Student: The target is aspartate 1-decarboxylase: MLMNMLRSLLKSKIHRATVTGGDVNYIGSITIDKKLMDLVDLWSGEEVLVVDNTNGERLVTYAIEGEENSGVIFMNGAAAHKIKKGDSITIIAFAQSETRIKSKVILVGKDNKFVNFLGE

The starting antibody Fv is: VH: EVQLVQSGAEVKKPGESLKISCQAFGYDFTEHPVEWIRQMPGQGLEWIGLILAGKSYTNYNENFKGQATLSADKSSSTAYLQWSSLKASDTAMYFCARRRNPWDTSDGFAYWGQGTMVTVSS VL: DVVMTQTPLSLPVTPGEPASISCTSGQSLLDDEGNNYLHWYLQKPGQSPKLLIYKASNRFSGVPDRFSGSGSGTDFTLKISRVEAEDVGVYFCSQALESPITFGQGTKLEIK

In silico complex, binder last:
Amino acid sequence: MLMNMLRSLLKSKIHRATVTGGDVNYIGSITIDKKLMDLVDLWSGEEVLVVDNTNGERLVTYAIEGEENSGVIFMNGAAAHKIKKGDSITIIAFAQSETRIKSKVILVGKDNKFVNFLGE
Amino acid sequence: EVQLVQSGAEVKKPGESLKISCQAFGYDFTEHPVEWIRQMPGQGLEWIGLILAGKSYTNYNENFKGQATLSADKSSSTAYLQWSSLKASDTAMYFCARRRNPWDTSDGFAYWGQGTMVTVSS
Amino acid sequence: DVVMTQTPLSLPVTPGEPASISCTSGQSLLDDEGNNYLHWYLQKPGQSPKLLIYKASNRFSGVPDRFSGSGSGTDFTLKISRVEAEDVGVYFCSQALESPITFGQGTKLEIK
């Protein structure tokens, strides 16, 4: 008898985004341009791992929607101590699944504009 | 088979508007960006922008922002390029193009429409 | 915008001899995973551009093996080991790491 294992699998990834700002006085979260969230199937309230490619920091927070087509990537609350405006970051979400899933991964460029989907 | 079929050539006067089409066949139109590239006579290629109809996402080359508008009709699998006020310098061959697959678009433009020649003259 | 510079702009070649086209990018096209986001296209007379080489060195489906691409970072080369009459046209390099996507000026290959 084969048992299905519940695995934490890559679901969503925004690769090499640039942080557009932050404020330590806001409730902890990461604000992300809603269109970018839509491209990677990321919902408001979803847990995300944020990896700072510039300084090596890693933290867990949750996503909230920012203005569509603004390119906003804004660090709210305590995360703003570690991850600063201008840093290059990767935003990652996982799903719990018994079966393989198809991840959505994008590369963004200047002003956090979509450049490519990346296959995994 | 994947195919992009563009509307026919157009002759326009300065100040007129333009709307050209690119109809997609042989694939799920909503999963792949359609991208627009122009080529002025005897010159190189300029990327205008892209539209991903399934996500209502557009991205424009800054040089054409305010001039070009990209739209799509999902029911007819057709992308459109509009120009609100044409100048003689907008005379060019206009291409639509698509990347090879929807999950990894980093492999360049594998499919191209046949081109739409737009001539703007007085 | 990322400037793409091709040399030469005009390339007359004797049939059966090799040809080489250089493309230089204003910034590195190499990502963290070792991919170079540089592509080559051929536009034959009266036709749309067609993809030849993607990610610097990979031949697209149906492209003859006399075409090869090489290079990394900022400097790239397209080579044709033995030019044939059907190879006439304009060759473009293109970068797809940054928005907007940009192209080289083109190299017109002609048979002398």
């Amino acid at each position: 008898m084969l048992m299905n294992m519940l695995r934490s699998l890559l679901k969503s990834k925004i690769h090499r985004a640039t942080v557009t700002g932050g404020d330590v006085n806001y409730i902890g979260s990461i604000t992300i341009d809603k269109k970018l969230m839509d491209l990677v199937d990321l919902w408001s309230g979803e847990e995300v791992l944020v990896v700072d490619n510039t300084n090596g920091e890693r933290l867990v927070t949750y996503a909230i929607e920012g203005e569509e087509n603004s390119g906003v990537i804004f660090m709210n609350g305590a995360a703003a101590h570690k991850i600063k405006k201008g840093d290059s970051i990767t935003i990652i979400a996982f799903a719990q699944s018994e079966t393989r899933i198809k991840s959505k991964v994008i590369l963004v460029g200047k002003d956090n504009k979509f450049v490519n989907f990346l296959g995994e | 088979e994947v195919q992009l079929v563009q509307s026919g050539a157009e002759v326009k006067k300065p100040g007129e508007s333009l709307k050209i089409s690119c109809q997609a066949f042989g694939y799920d139109f909503t999963e792949h960006p359609v991208e627009w590239i122009r080529q002025m006579p005897g010159q190189g290629l300029e990327w205008i922008g892209l539209i991903l109809a399934g996500k209502s996402y557009t991205n424009y080359n800054e040089n054409f922002k305010g001039q070009a508008t990209l739209s799509a009709d999902k029911s007819s699998s057709t992308a459109y390029l509009q120009w609100s006020s044409l100048k003689a310098s907008d005379t060019a061959m206009y291409f639509c193009a698509r990347r090879r697959n929807p999950w990894d678009t980093s492999d360049g433009f594998a499919y191209w429409g046949q081109g739409t020649m737009v001539t703007v003259s007085s | 915008d990322v400037v793409m510079t091709q040399t030469p702009l005009s390339l007359p070649v004797t049939p059966g001899e090799p040809a080489s086209i250089s493309c230089t990018s204003g910034q590195s096209l190499l990502d963290d995973e070792g991919n170079n986001y540089l592509h080559w296209y051929l536009q034959k007379p009266g036709q749309s551009p067609k993809l030849l080489i993607y990610k610097a060195s990979n031949r697209f489906s149906g492209v003859p093996d006399r075409f090869s691409g090489s290079g990394s970072g900022t400097d790239f080369t397209l080579k044709i080991s033995r030019v044939e009459a059907e190879d006439v046209g304009v060759y473009f390099c293109s970068q797809a790491l940054e928005s907007p996507i940009t192209f080289g000026q083109g190299t017109k290959l002609e048979i002398k």

How does it sit?

Tutor: Structures and effects alike are computed predictions here, not measurements. Numbering runs sequentially along each chain. Heavy CDR-H2 lies against target Lys35, Leu39, Phe114 and Phe117, while CDR-H3 follows target Asn116 through Gly119. The light chain reaches target Arg16, Gly109, Lys110 and Asn116. Each step mutates the running best and is compared with it.

Student: Is the heavy Ser106→Pro variant predicted to be the better binder?

Tutor: No, predicted worse. Ser106 in CDR-H3 rests against target Asn116, a contact proline doesn't maintain. Heavy Trp103 also loses its backbone hydrogen bond with target Gly119, so proline's rigid ring may distort the loop.

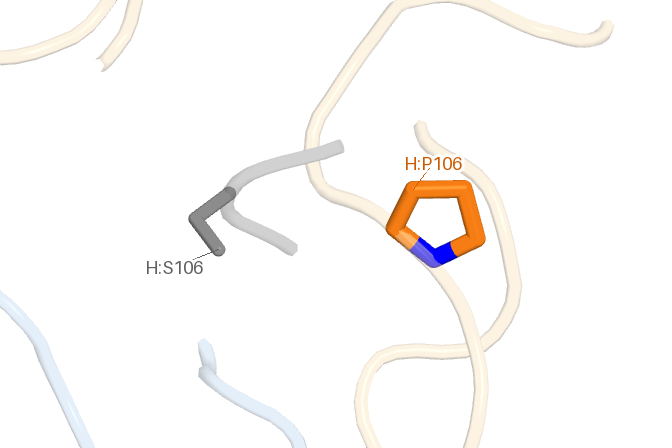
Heavy Ser106→Pro, with the old binder laid onto the new pose and no target residue near enough to draw; close-ups show old side chains gray, new ones orange and target residues blue. Each close-up shows one of several predicted models, with close polar atoms joined by dashes; the description keeps to bonds found in a majority of the models.

Student: How would you categorise light Glu98→Asp?

Tutor: Predicted affinity-enhancing, so it enters the running best. In CDR-L3, aspartate keeps the hydrogen bond to target Lys110's backbone but gives up packing against Gly109 and Lys110. A shorter side chain may make that bond with less loss of freedom, though the contacts show no clear gain.

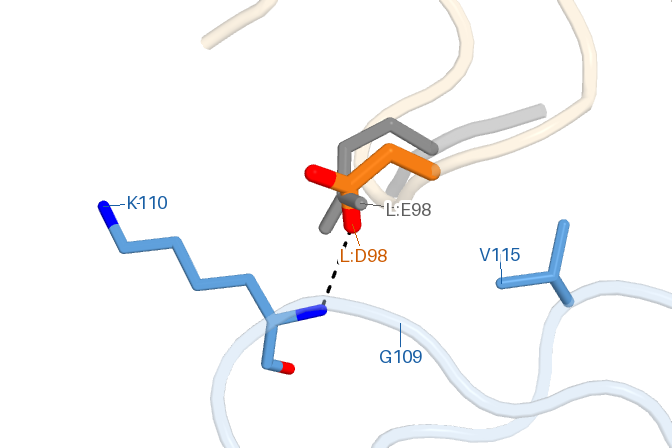
Light Glu98→Asp with target Gly109, Lys110 and Val115.

Student: What does heavy Ser56→Gly + Thr105→Leu do to the bound state?

Tutor: It is predicted to be greatly destabilised, with no reliable pose. Ser56 in CDR-H2 bonds to target Lys35 through its backbone, which glycine could loosen. Thr105 in CDR-H3 hydrogen-bonds to target Asn116 and Phe117's backbone, using a hydroxyl that leucine lacks. Either mutation could be responsible.

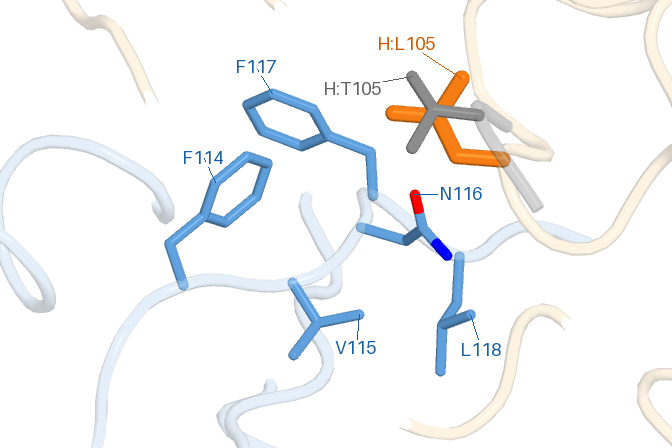
Heavy Thr105→Leu with target Phe114 through Leu118.

Student: Is heavy Tyr57→Arg + light Asp31→Arg worth synthesizing for tighter binding?

Tutor: No, it is predicted to bind far worse, and no convincing complex forms. Tyr57 in CDR-H2 lies against target Lys35, Leu39 and Phe114 and hydrogen-bonds to Phe114's backbone, whereas Asp31 in CDR-L1 has no lasting contact. Replacing that ring with a positive charge beside a lysine is the likelier problem, but this step can't separate them.

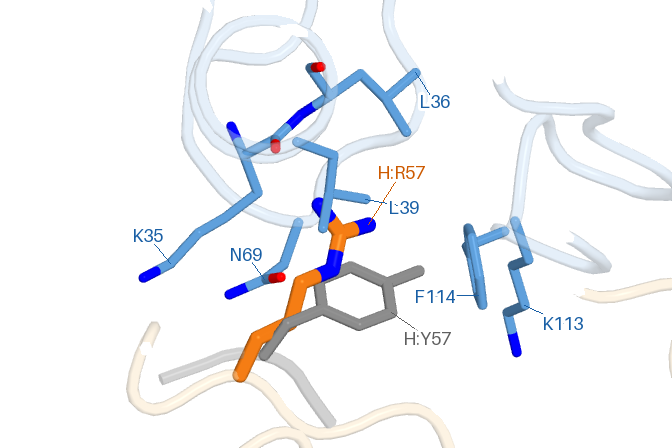
Heavy Tyr57→Arg laid onto the earlier pose, with target Lys35, Leu39 and Phe114 among the residues drawn.

Student: Is heavy Leu52→Ile predicted to bind better?

Tutor: Yes, predicted better, and it is carried forward. Leucine at this CDR-H2 position touches only target Phe117. Isoleucine reaches Phe114 too, and heavy Pro33 now meets both rings. Branching closer to the backbone seems to fit this hydrophobic patch more snugly.

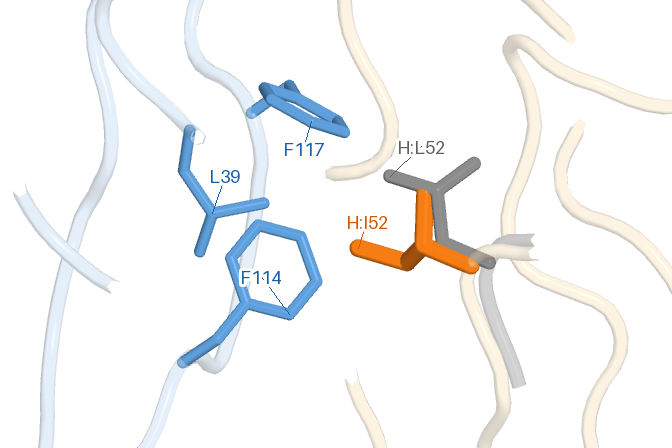
Heavy Leu52→Ile with target Leu39, Phe114 and Phe117.

Student: Which category does heavy Trp103→Leu fall into?

Tutor: Predicted affinity-neutral, so tryptophan stays. Both residues lean on target Lys102 and share a backbone hydrogen bond with Gly119. The large ring seems dispensable at this CDR-H3 position.

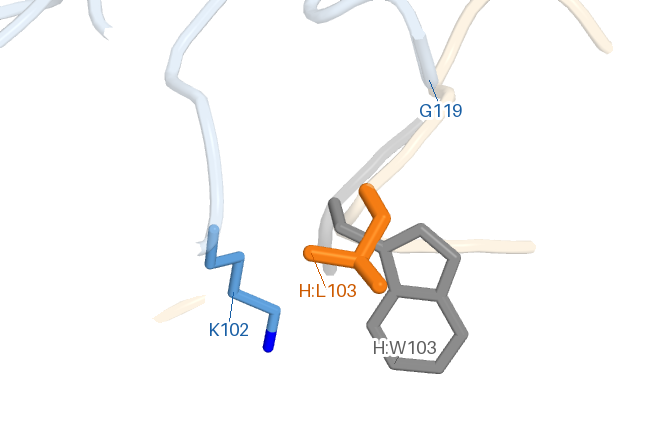
Heavy Trp103→Leu with target Lys102 and Gly119.

Student: How does heavy Tyr57→Asp affect the bound state?

Tutor: It is strongly destabilised in the prediction, and the pose shifts. Aspartate forms a salt bridge with target Lys35 and still touches Leu39, but loses both the packing and the hydrogen bond at Phe114. Heavy Pro33 and Ile52 leave that ring too. A charge pair apparently can't replace this cluster.

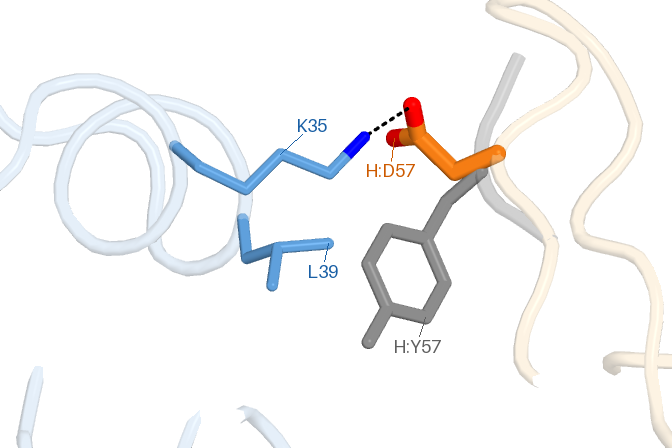
Heavy Tyr57→Asp with target Lys35 and Leu39, the old binder laid onto the new pose.

Student: Would heavy Leu50→Glu be worth making?

Tutor: No, its predicted binding is far worse, without a dependable pose. Leu50 in CDR-H2 sits against target Phe114. Burying a carboxylate there would probably mean stripping away its water with nothing to compensate.

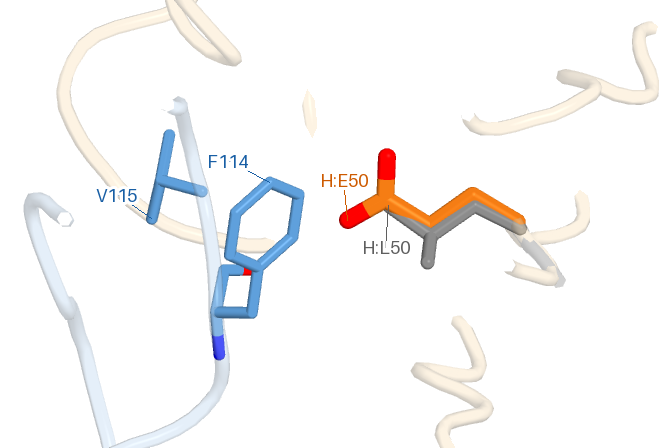
Heavy Leu50→Glu laid onto the earlier pose, with target Phe114 and Val115.

Student: Is heavy Ser56→Ile + Asp104→Lys the better binder?

Tutor: No, predicted worse. Ile56 preserves the backbone bond to target Lys35. Asp104 in CDR-H3 nestles against target Leu118 and Gly119 and hydrogen-bonds to Gly119's backbone, while lysine holds no contact. Heavy Trp103's bond to Gly119 also goes. That points toward position 104 without isolating it.

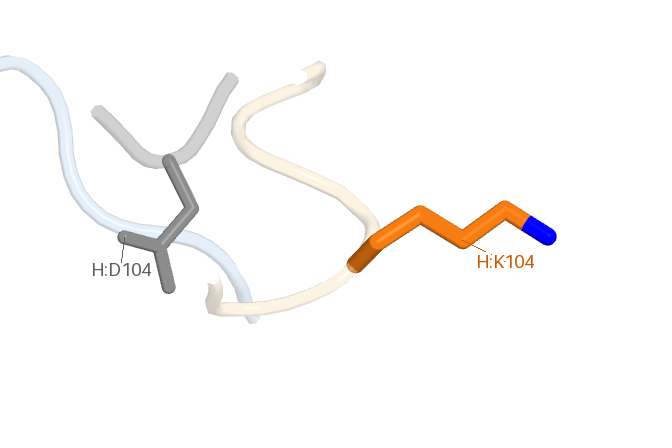
Heavy Asp104→Lys, the old binder laid onto the new pose, with no target residue near enough to draw.

Student: How would you classify heavy Pro102→Val?

Tutor: Affinity-neutral, as predicted here, and it isn't kept. Proline in CDR-H3 only grazes target Phe117, and valine makes no persistent contact, so there is probably little to lose.

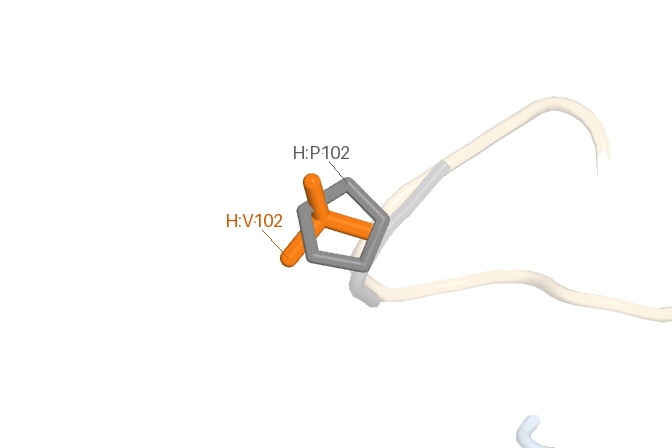
Heavy Pro102→Val, with no target residue near enough to draw.

Student: What is the impact of heavy Trp103→Tyr on the bound state?

Tutor: It is predicted to be essentially unaltered, so tryptophan remains. Tyrosine keeps the contact with target Lys102 and the backbone bond with Gly119, as leucine does. The main chain seems to matter more here than the choice of bulky side chain.

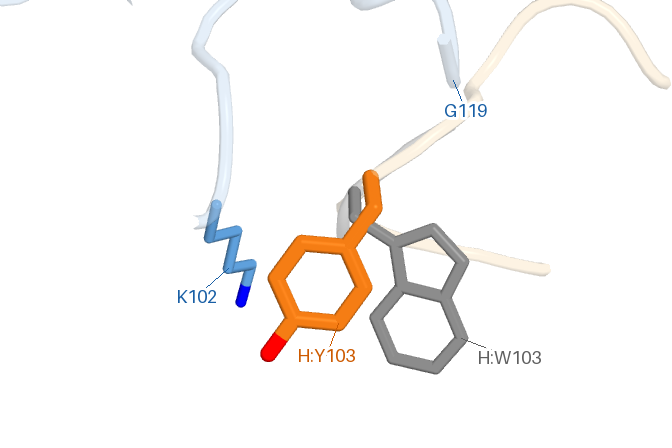
Heavy Trp103→Tyr with target Lys102 and Gly119.

Student: Should I synthesize heavy Leu50→Arg + Asp104→Asn for tighter binding?

Tutor: No, it is expected to bind far worse, and its placement is uncertain. Arginine brings charge to leucine's place against target Phe114, while asparagine removes the charge beside Leu118 and Gly119. The glutamate result makes position 50 a suspect, but either mutation could contribute.

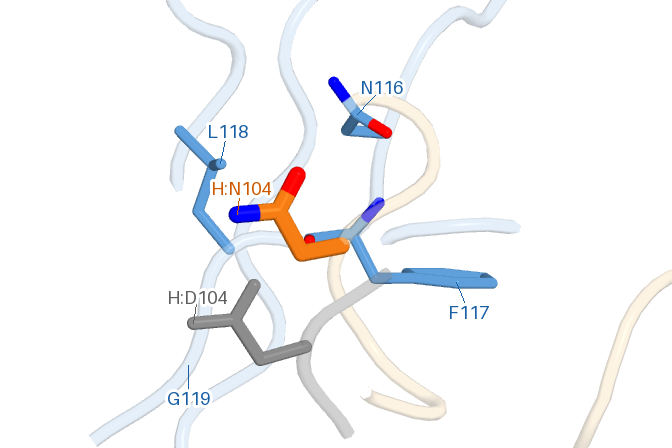
Heavy Asp104→Asn laid onto the earlier pose, with target Asn116 through Gly119.

Student: Is light Tyr37→Lys predicted to improve binding?

Tutor: No, predicted far worse, with no trustworthy pose. Tyr37 in CDR-L1 covers target Leu107 and Leu118. A flexible, charged lysine is presumably a poor substitute for a flat ring against two leucines.

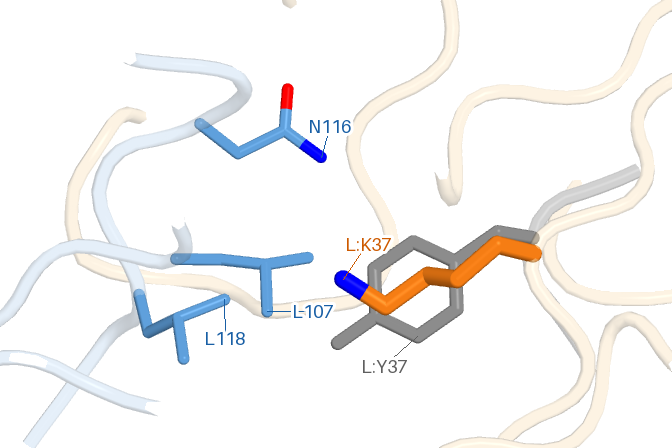
Light Tyr37→Lys with target Leu107, Asn116 and Leu118.

Student: How would you categorise heavy Lys55→His + light Ala96→Gln?

Tutor: Predicted affinity-enhancing, and both join the running best. In CDR-H2, histidine gives up lysine's packing and hydrogen bond at target Asp38, keeps Leu39, and bonds through its backbone to Lys35. In CDR-L3, glutamine retains alanine's backbone bond to target Asn116 and adds one through its amide, although heavy Thr105 loses its own bond there. Either mutation, or both, may supply the gain.

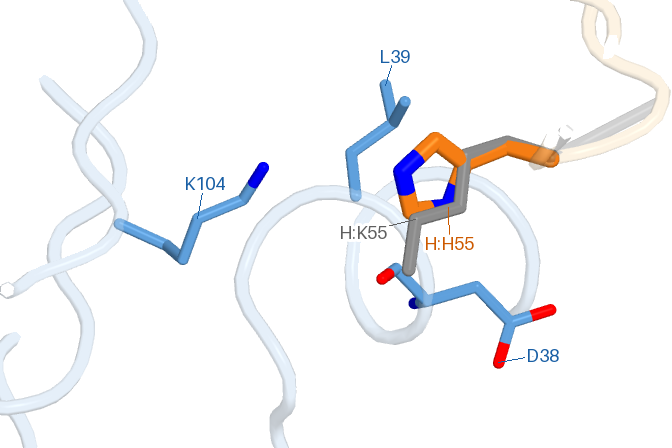
Heavy Lys55→His with target Asp38, Leu39 and Lys104.

Student: How does the bound state respond to light Asp32→Glu?

Tutor: It is modelled as about unchanged, so aspartate stays. This CDR-L1 residue pairs with target Arg16 in the starting design but has no stable contact in the running best. The longer glutamate restores the salt bridge and also touches and hydrogen-bonds to target His15. The contacts don't explain why that brings no benefit.

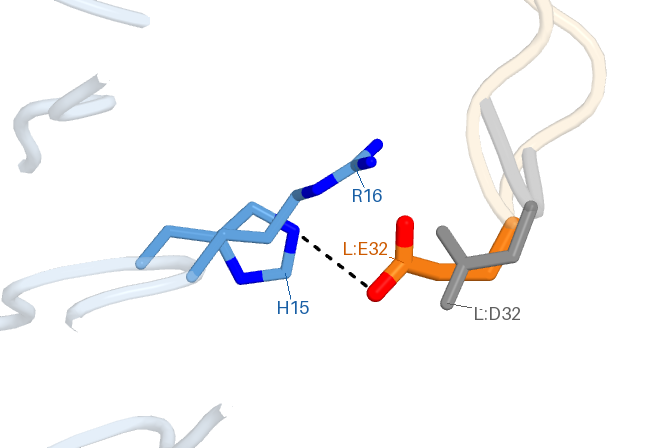
Light Asp32→Glu with target His15 and Arg16.

Student: Is heavy Asp104→Glu worth synthesizing?

Tutor: No, it is predicted to bind far worse. Aspartate's close fit against target Leu118 and Gly119 gives way to a glancing touch on Phe117 and Gly119. Neighbouring heavy Thr105 also loses its packing and hydrogen bonds with Phe117. The charge is the same, so one extra methylene seems enough to disturb the loop.

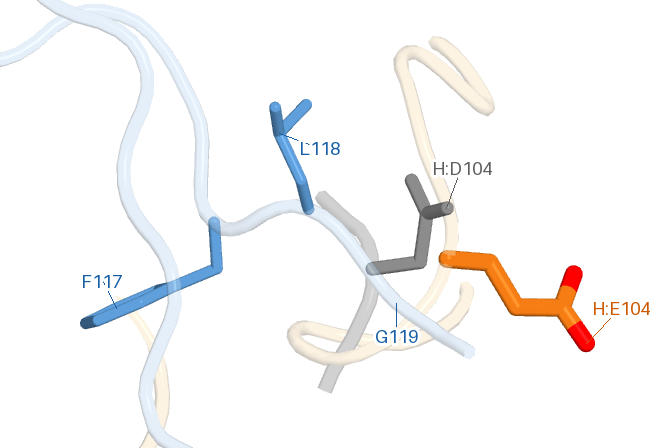
Heavy Asp104→Glu with target Phe117, Leu118 and Gly119.

Student: Does heavy Tyr57→Leu + Thr105→Tyr make the better binder?

Tutor: No, predicted far worse. Leu57 still touches target Lys35 and Phe114 but loses Leu39 and the hydrogen bond to Phe114's backbone. Tyr105 gives up threonine's hold on target Phe117 and merely brushes Gly119, perhaps because it is too bulky. Both sites lose contacts, so neither takes the blame alone.

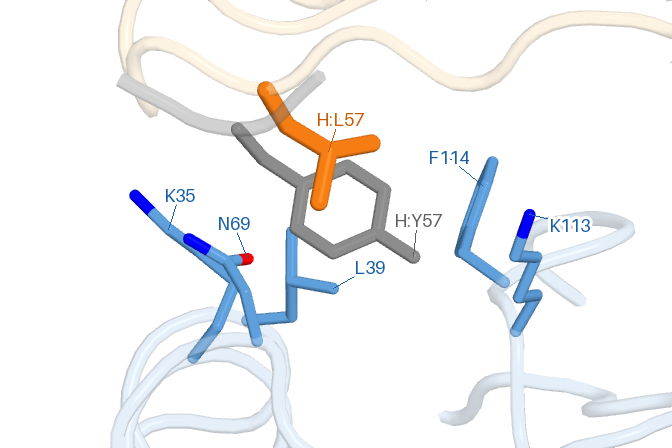
Heavy Tyr57→Leu with target Lys35, Leu39, Asn69, Lys113 and Phe114.

Student: Which design comes out best overall?

Tutor: The one carrying heavy Leu52→Ile + Lys55→His and light Ala96→Gln + Glu98→Asp. It is predicted to bind far better than the start, with a confidently modelled interface.

Its sequence is: VH: EVQLVQSGAEVKKPGESLKISCQAFGYDFTEHPVEWIRQMPGQGLEWIGLIIAGHSYTNYNENFKGQATLSADKSSSTAYLQWSSLKASDTAMYFCARRRNPWDTSDGFAYWGQGTMVTVSS VL: DVVMTQTPLSLPVTPGEPASISCTSGQSLLDDEGNNYLHWYLQKPGQSPKLLIYKASNRFSGVPDRFSGSGSGTDFTLKISRVEAEDVGVYFCSQQLDSPITFGQGTKLEIK

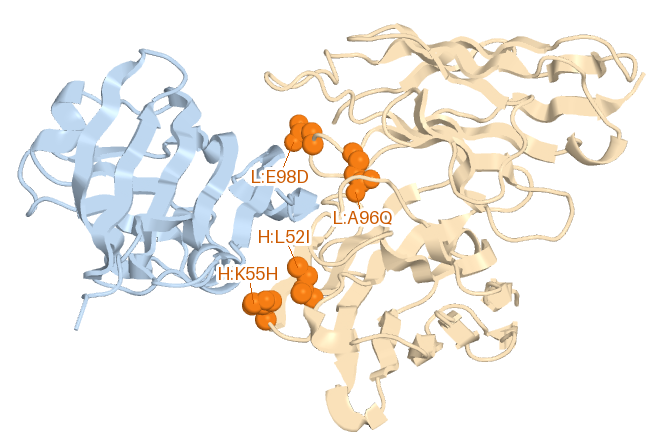
The final complex, target pale blue and binder pale orange, with side chains that differ from the start as orange spheres.

Student: So what does this target want from a binder?

Tutor: The predictions favor hydrophobic cover for target Phe114 and Phe117, with leucine at heavy 50, isoleucine at heavy 52, and tyrosine at heavy 57 supplying both a ring and a hydroxyl. They also favor short polar side chains, heavy Ser106, Thr105 and Asp104, following target Asn116 through Gly119.

On the light chain, they favor tyrosine at 37 and aspartate at 98, bonded to target Lys110's backbone. Light Gln96 and heavy His55 are supported only as a pair. Heavy 102 and 103 and light 32 tolerate the substitutions tried.

They disfavor charge at heavy 50, heavy 57 and light 37, a longer side chain at heavy 104, and proline at heavy 106. Close packing and backbone hydrogen bonds appear to count for more here than added salt bridges.